User: What surface does this nanobody cover on its target, a short-chain dehydrogenase/reductase from Actinomycetes?

Target: MSELLDFTGKVVLITGGATGIGRATALAFAQQGARVVVGDVDDRAAETVRLIEESGGTALFVRTDVTSAADVQQLVRTTVDTYGGLHVAFNNAGILPPTGPLAEQSEDDFDRTIAVDLKGVFLALKYEIEHMAAAGGGSIINTASVAGVIADPGMAPYVAAKHGVVGLTRAAAIDYAAAGVRVNALAPGLVDTPMTKVWQEDAEIWDAVAASNGFHRAAAPEEIAGTVLFLASDLASFTTGTVVTADAGQTAH

Starting nanobody: QVQLVESGGGLVQAGDSLRLSCAASGRDLEYYTFAWFRQAPGKEREFVAAINWEFGSTYYADSVRGRFTISKDNAKNTVNLRMNSLKSEDTAIYYCAAMPEGLGWLWNNPKDYRYWGQGTQVTVSS

In silico complex, binder last:
């Protein structure tokens, strides 16, 4: 990796780092010299830390429910107290509700989706920006989805939450640009994760799903992590308030 | 990669209760919705009840709402259907099924379910 993607001396906070994109991104930052804090409710985040430490990196797991303001505030405080700062945040925690027509969706499932996928991002932004603005800047990347820019059938609560994440991204970027805080959204398409591996068990389903993008395949999580590293780096110093799709052209038409 | 085995069927009288169980095996059960469907002689397979494993959300056909309860047991990896106030029209072969989540599919459409058990017979005499 070039000097321009060197994160030595940087402290990176990641929510949803137990598996998938979050794990791959935590590993990628640590490989570039960052000290990484992982916030998750899933104890598999300890494995992410173990993998980083085995490679000679520095990481910490803090058990965090992103819907709890107290947990998120503690996550940021622990990050700053342990490693002396917070320079990059990747707000990636999320859940996927059961699918179905909008009128058949339960209010409880809607509320849980909004609480994790939207309010959780708001709470993370609130406390991350509180530190970064006072410390002279930083970079925040929020995981939206292609569902944050288009709609998929049967996914209304998730679509609403992910569009809301794009809205929060733009608002936070405008409000804190003068303080040196950049805020961008990432909109991944099809990614090879534990959830999508269950789709792969049926070749007919998988062929149809993969055909929805121009590369006719899923991205490895590491291919998405590369976009996050770019947005976190000084190579993106003039980039704020935008949505970057990493979807193999799925939404380009 | 999910295997499903039903048990608990049998002959009962109208008004009785019966409990069906579906043993699910496989990895990553949290990414599935599980359902019971039933098929009476000469009729098409119809939706009975569904449960999303991760969210715990439950759904019921109107014909069974208030009488049947679907549940899961995380320790045993089972999906259970408790059937109260059974009627002769509940007589059918009952099937356990699973569908992967995240594809925009409908919990009540049998064509969207990719894994099926072999079924267990429930007979309700009057």
């Amino acid at each position: 990796m070039s000097e321009l993607l060197d994160f030595t001396g940087k402290v990176v906070l990641i929510t949803g780092g137990a598996t998938g994109i979050g794990r791959a991104t935590a590993l990628a930052f640590a490989q570039q010299g960052a000290r990484v804090v992982v916030g998750d409710v899933d104890d598999r985040a300890a494995e992410t830390v173990r993998l980083i430490e085995e490679s000679g990196g520095t990481a910490l797991f803090v058990r965090t429910d992103v819907t709890s303001a107290a947990d998120v505030q503690q996550l940021v405080r622990t990050t700053v107290d342990t490693y002396g700062g917070l320079h990059v945040a990747f707000n990636n925690a999320g859940i996927l509700p059961p699918t179905g027509p909008l009128a058949e969706q339960s209010e409880d499932d809607f509320d849980r989706t909004i609480a994790v996928d939207l309010k959780g991002v708001f709470l993370a932004l609130k406390y991350e920006i509180e530190h970064m603005a006072a410390a002279g800047g930083g970079s925040i990347i929020n995981t939206a989805s292609v569902a944050g820019v288009i709609a998929d059938p049967g996914m209304a609560p998730y679509v609403a939450a992910k569009h809301g994440v794009v809205g929060l991204t733009r608002a936070a970027a405008i409000d804190y640009a003068a303080a040196g805080v950049r805020v961008n959204a990432l909109a991944p398409g099809l990614v090879d994760t534990p959830m999508t591996k269950v789709w792969q068990e049926d070749a007919e389903i998988w062929d149809a799903v993969a055909a929805s993008n121009g590369f006719h395949r899923a991205a490895a999580p590491e291919e998405i992590a590369g976009t996050v590293l770019f947005l976190a780096s000084d190579l993106a110093s003039f980039t704020t308030g935008t949505v970057v799709t990493a979807d193999a052209g799925q939404t380009a038409h | 990669q999910v295997q499903l085995v039903e048990s608990g069927g049998g002959l009962v009288q109208a008004g009785d209760s019966l409990r069906l169980s579906c043993a699910a095996s496989g990895r990553d059960l949290e990414y599935y919705t599980f359902a019971w469907f039933r098929q009476a002689p000469g009729k098409e397979r119809e939706f009975v009840a569904a449960i999303n494993w991760e969210f715990g959300s439950t759904y019921y056909a109107d014909s069974v709402r208030g009488r049947f309860t679907i549940s899961k047991d995380n320790a045993k990896n089972t999906v259970n259907l408790r059937m109260n106030s059974l009627k002769s029209e509940d007589t059918a072969i009952y099937y356990c099924a699973a569908m992967p989540e995240g594809l925009g599919w409908l919990w009540n459409n049998p064509k969207d379910y990719r894994y099926w058990g072999q079924g267990t017979q429930v007979t309700v005499s009057s």

Reply: It covers the proline-rich loop from Ile95 to Pro101, the adjoining helix bearing Asp109 and Arg112, and a largely helical stretch from Pro194 to Ile205. Nothing here is measured: the structures are predictions, and each verdict on binding comes from scoring their interfaces.

Numbering is sequential along each chain, with no antibody scheme. Mutated residues are the binder's, and their partners are the target's unless stated otherwise. Each mutant is compared with the parent, the best design so far.

User: What do Y31L, S57G and G102Y do together? Tyr31 rests on Pro194, Met195 and Val198, Ser57 hydrogen-bonds to Asp109, and Gly102 grazes Leu96, Thr99, Met155 and Trp199.

Reply: Predicted binding is sharply reduced, and no reliable pose emerges. Tyrosine may not fit where glycine sat, but the other two mutations could also be responsible.

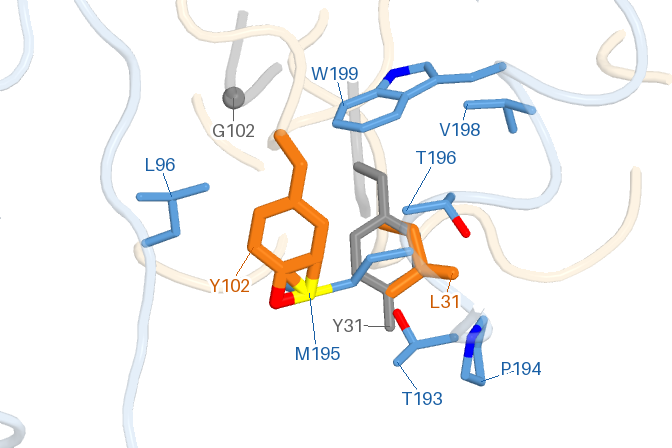
G102Y and Y31L near target Leu96, Met195, Val198 and Trp199, with old side chains gray, new ones orange and target residues blue. Dashes in these pictures mark polar contacts in a single prediction; the text counts only contacts that most of the models share.

User: And Y59F, in CDR2? Tyr59 lies at the fringe of Pro98, Glu104 and Asp109.

Reply: It scores below the parent. Phe59 packs against Pro98 and binder Asn108 gains a hydrogen bond to Glu104, but binder Glu101 loses one to Thr99. The hydroxyl may suit these acidic surroundings.

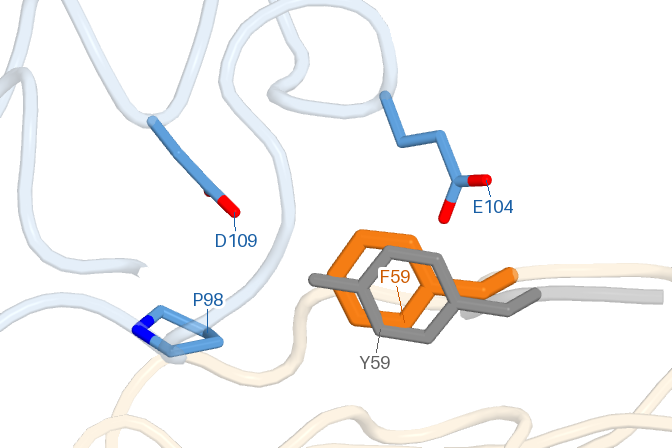
Y59F beside target Pro98, Glu104 and Asp109.

User: What about G102M, W107D and Y115E? Gly102 sits near Leu96 and Trp199, Trp107 leans on Glu104, and Tyr115 brushes Glu201.

Reply: The combination is computed to be very unfavorable, with no dependable pose. Position 102 may again be crowded, and both new acids could be repelled by target glutamates.

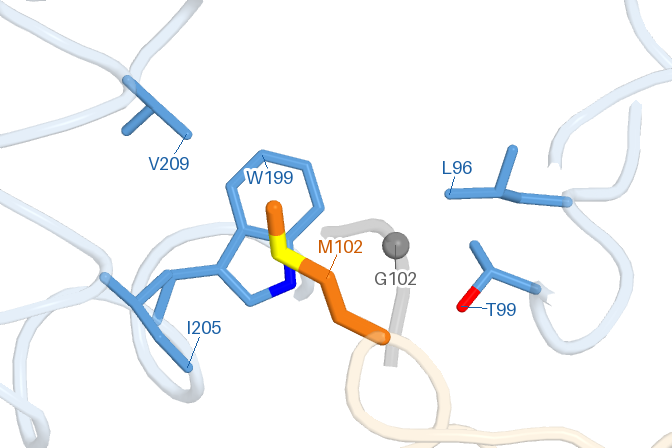
G102M among target Leu96, Thr99, Trp199 and Ile205.

User: Phe55 lies against Ile95, Leu96, Pro97, Pro98, Asp109 and Arg112. How does F55W fare?

Reply: Predicted binding is improved, and this mutant becomes the parent. Trp55 touches the same residues, so its broader ring probably covers the largely nonpolar patch more fully.

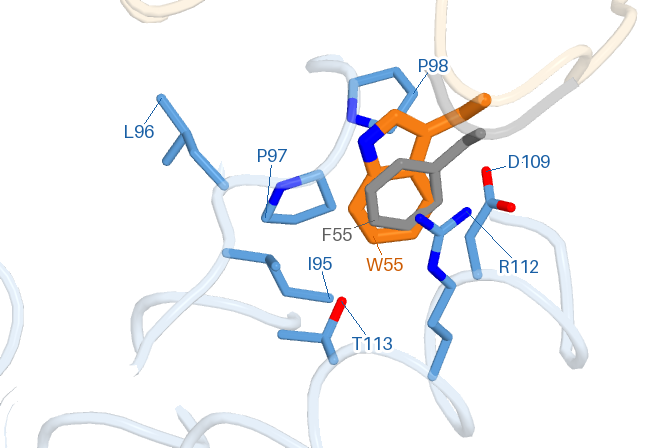
F55W against target Ile95 to Pro98, Asp109 and Arg112.

User: In CDR1, Tyr32 packs against Val198. What happens with Y32R?

Reply: It scores far below the parent and cannot be placed with confidence. A flexible, charged chain is probably a poor substitute for a ring against valine.

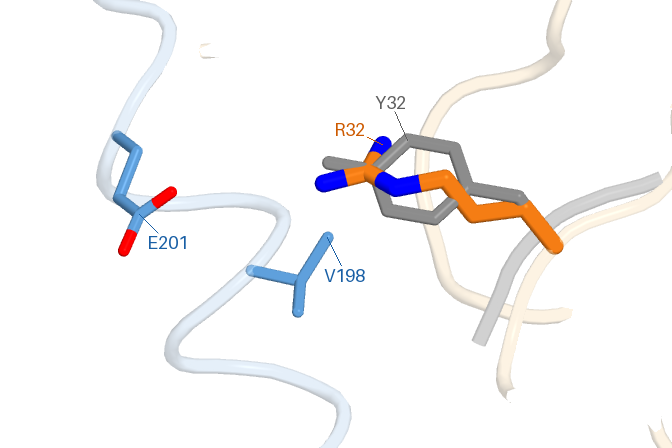
Y32R, laid onto the parent's pose, near target Val198 and Glu201.

User: And Y115M, where the tyrosine now only skims Asp202?

Reply: Predicted binding is essentially unchanged, so the parent stays. Met115 makes no lasting contact, suggesting this position contributes little.

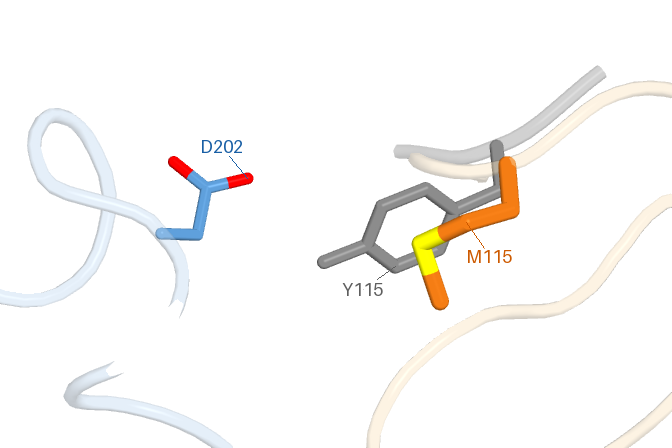
Y115M near target Asp202.

User: Take E101R, L106I and N108R. Glu101 packs on Pro98 and hydrogen-bonds to the Thr99 backbone and Trp199, Leu106 touches Gly100, and Asn108 grazes Pro101.

Reply: Predicted binding is reduced. Ile106 meets Pro101 and Arg108 forms a salt bridge with Glu104, but Arg101 keeps only its backbone bond to Trp199. The lost hold on Pro98 and Thr99 may outweigh the gains.

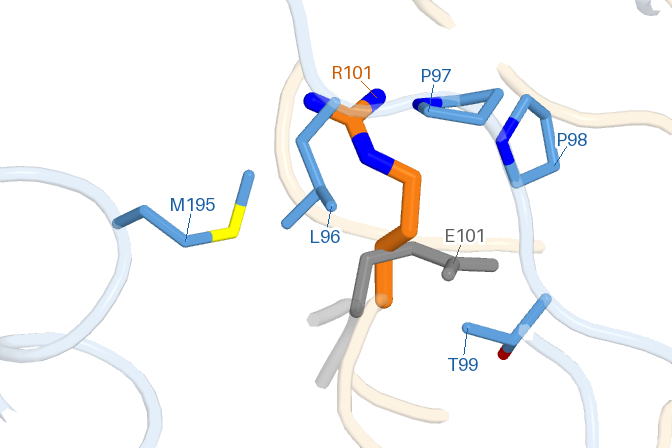
E101R near target Leu96 to Thr99 and Met195.

User: What of D28E, Y31H and Y32T? Asp28 is near the like-charged Glu201, while the tyrosines cover Pro194, Met195 and Val198.

Reply: They score far below the parent, without a convincing pose. Smaller, polar replacements probably cover that hydrophobic patch poorly, and the charge repulsion remains.

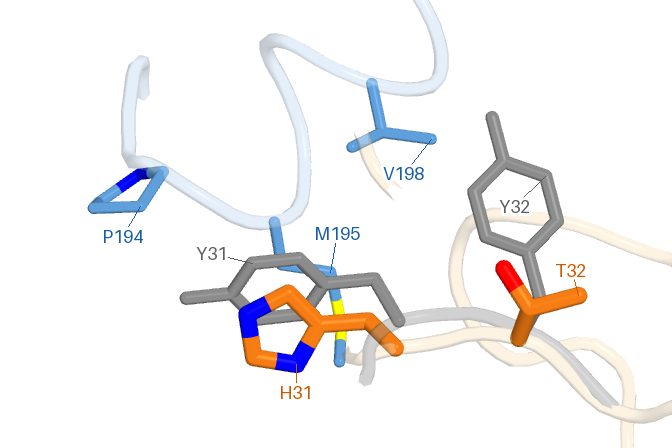
Y31H and Y32T, laid onto the parent's pose, by target Pro194, Met195 and Val198.

User: How about W55Y with W105Q? Trp55 covers the patch around Pro97, while Trp105 touches Ile205 and bonds to Thr99 through its backbone.

Reply: The pair is computed to be strongly unfavorable. Tyr55 keeps its neighbors and adds hydrogen bonds to Arg112 and Thr113, while Gln105 keeps Thr99 but loses Ile205. The new bonds apparently cannot make up for less nonpolar surface.

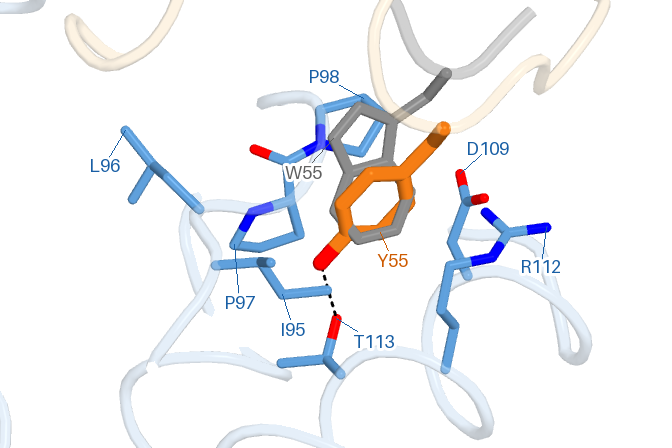
W55Y by target Ile95 to Pro98, Arg112 and Thr113.

User: And W55G with E101Q? Both old residues touch Pro98, and Glu101 also bonds to Thr99 and Trp199.

Reply: Predicted binding is greatly reduced. Gly55 loses steady contact, and Gln101 retains only the Trp199 bond. Binder Tyr59 and Pro100 pick up packing, though probably too little to replace an entire tryptophan ring.

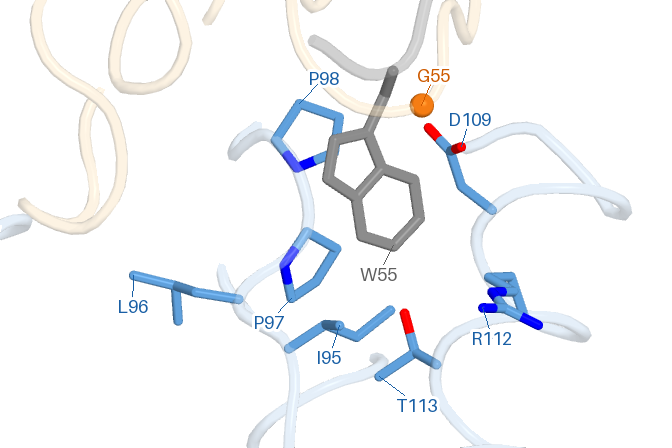
W55G opposite target Ile95 to Pro98, Asp109 and Arg112.

User: What does Y32K do to the tyrosine's contact with Val198?

Reply: This mutant scores far below the parent, with no trustworthy pose. Like arginine, lysine fares badly on its own here, which suggests the site prefers an uncharged ring.

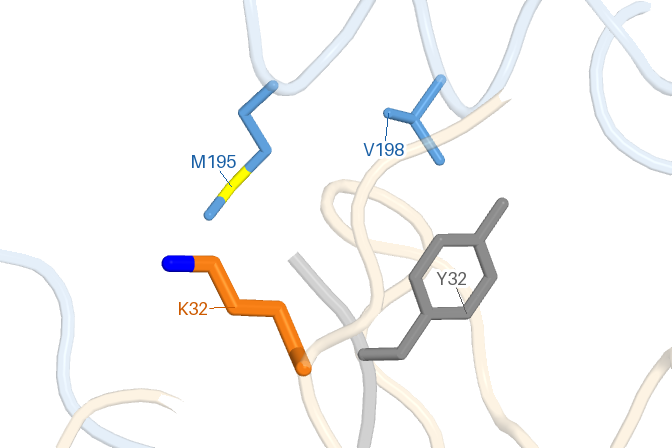
Y32K, laid onto the parent's pose, near target Met195 and Val198.

User: Consider D28V, L103G and W107K. Asp28 is near Glu201, Leu103 rests on Trp199, and Trp107 lies across Gly100, Pro101 and Glu104.

Reply: Predicted binding is much reduced, and the pose shifts. Val28 just reaches Val198, Gly103 hardly meets Trp199, and Lys107 bonds to the Thr99 backbone. Losing two hydrophobic supports likely unseats CDR3.

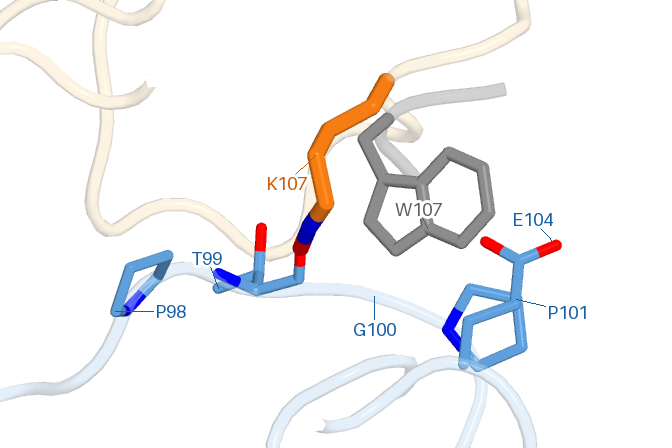
W107K beside target Pro98 to Pro101 and Glu104.

User: What about G104D, R114S and Y115W? Gly104 lightly touches Thr99 and Pro153 to Met155. Arg114 packs on Ile205 and forms salt bridges with Asp202 and Glu204, and Tyr115 skims Asp202.

Reply: These are computed to be highly unfavorable. Asp104 meets Pro153, Trp115 grazes Val198 and Glu201, and Ser114 offers only a hydrogen bond to Asp202. The lost salt bridges are a plausible cause, though not isolated.

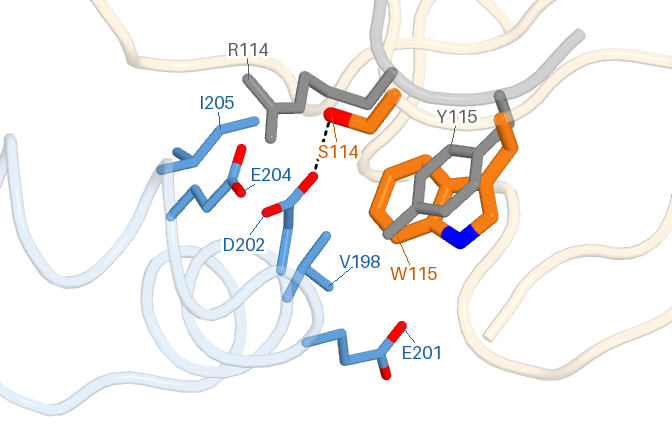
R114S and Y115W near target Val198, Glu201, Asp202, Glu204 and Ile205.

User: And W55F with R114Y, replacing the ring over Pro97 and the charge facing Asp202 and Glu204?

Reply: The mutant scores far below the parent. Phe55 keeps the same partners, and Tyr114 packs on Asp202 and Ile205 without salt bridges. The reversion undoes an earlier gain, and the missing charge probably adds to the cost.

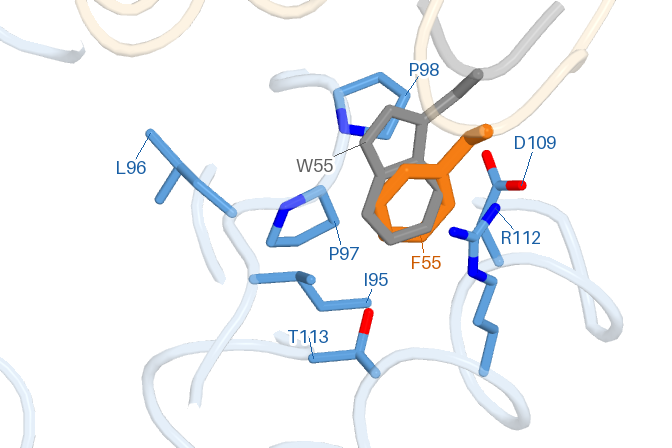
W55F against target Ile95 to Pro98, Asp109 and Arg112.

User: How do L103P, W105L and L106Y fare? Leu103 touches Trp199, Trp105 contacts Thr99 and Ile205, and Leu106 touches Gly100.

Reply: Predicted binding is improved, and all three carry forward. Pro103 packs against Asp152, Met155 and Trp199, and Leu105 keeps both contacts. Tyr106 spans Gly100, Pro101, Pro153 and Gly154, hydrogen-bonding to the Gly154 backbone.

Binder Gly102 and Trp107 also gain backbone bonds to Thr99, and binder Gly104 gains one to Pro153. CDR3 seems to fit better between the two target loops, though no single mutation can be credited.

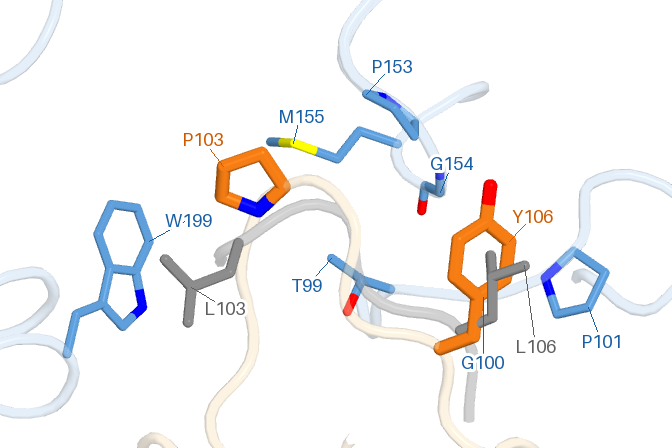
L106Y and L103P among target Gly100, Pro101, Pro153 to Met155 and Trp199.

User: What about Y31M with E101R? Tyr31 covers Pro194, Met195 and Val198, while Glu101 contacts Pro98, Thr99 and Trp199.

Reply: The pair is computed to be favorable and gives the new parent. Met31 keeps Met195 and Val198. Arg101 lies along Leu96 to Pro98, bonds to the Leu96 backbone and retains Trp199, while binder Trp107 spreads onto Pro98, Thr99 and Gln105. E101R appeared earlier in a lower-scoring mutant, so its fit may depend on the surrounding CDR3.

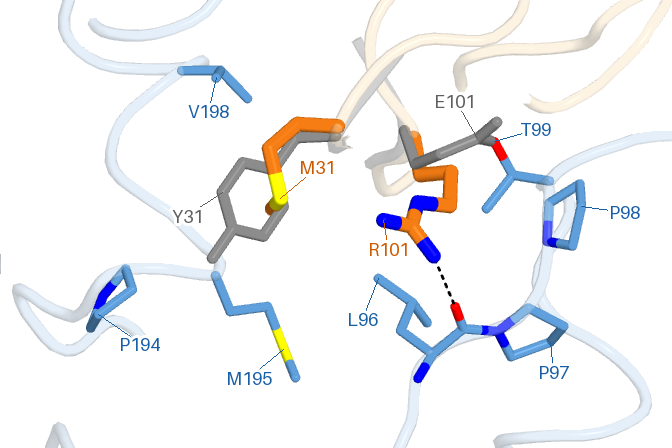
E101R and Y31M by target Leu96 to Thr99, Met195 and Val198.

User: And G104L, Y106R and R114K? Gly104 bonds to the Pro153 backbone, Tyr106 bridges the two loops, and Arg114 pairs with Asp202 and Glu204.

Reply: Predicted binding is steeply reduced. Leu104 touches Pro153 without the bond, Arg106 keeps only Gly100, and Lys114 touches Asp202 without either salt bridge. Binder Trp107 gains a hydrogen bond to Glu104, seemingly too little to compensate.

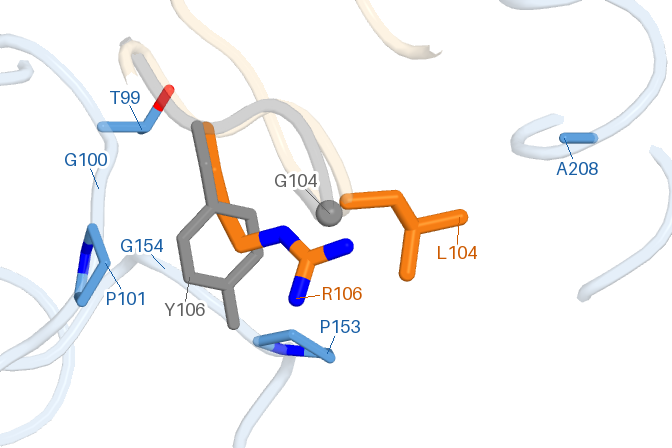
Y106R and G104L near target Gly100, Pro101, Pro153 and Gly154.

User: Which design is best overall?

Reply: The one carrying Y31M, F55W, E101R, L103P, W105L and L106Y. It scores far above the start, with a confidently predicted interface.

Its sequence: QVQLVESGGGLVQAGDSLRLSCAASGRDLEMYTFAWFRQAPGKEREFVAAINWEWGSTYYADSVRGRFTISKDNAKNTVNLRMNSLKSEDTAIYYCAAMPRGPGLYWNNPKDYRYWGQGTQVTVSS

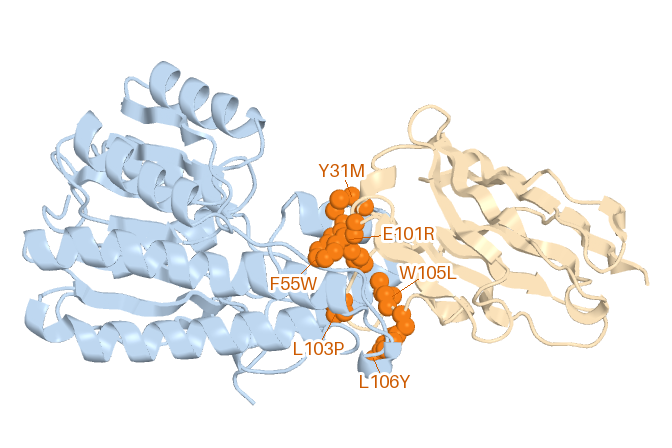
The whole complex, with the target pale blue, the binder pale orange and side chains that differ from the start as orange spheres.

User: So what does this target want from a binder?

Reply: The predictions favor tryptophan at 55 over the target's proline-rich loop, Tyr32 against Val198, and a nonpolar side chain such as Met31 beside Met195. Binder Ser57 and Tyr59 supply hydroxyls to Asp109.

In CDR3, they favor Arg101, Pro103, Leu105, Tyr106 and Trp107 as a set, with backbone bonds to target Thr99 and Pro153. Binder Arg114 suits the acidic Asp202 and Glu204, and even lysine does not reproduce its salt bridges.

The clearest things to avoid are positive charge at 32, a smaller ring at 55 and loss of the hydroxyl at 59. Replacing Gly102, Gly104, Trp107 or Arg114 also looks risky, though those mutations appear only in combinations.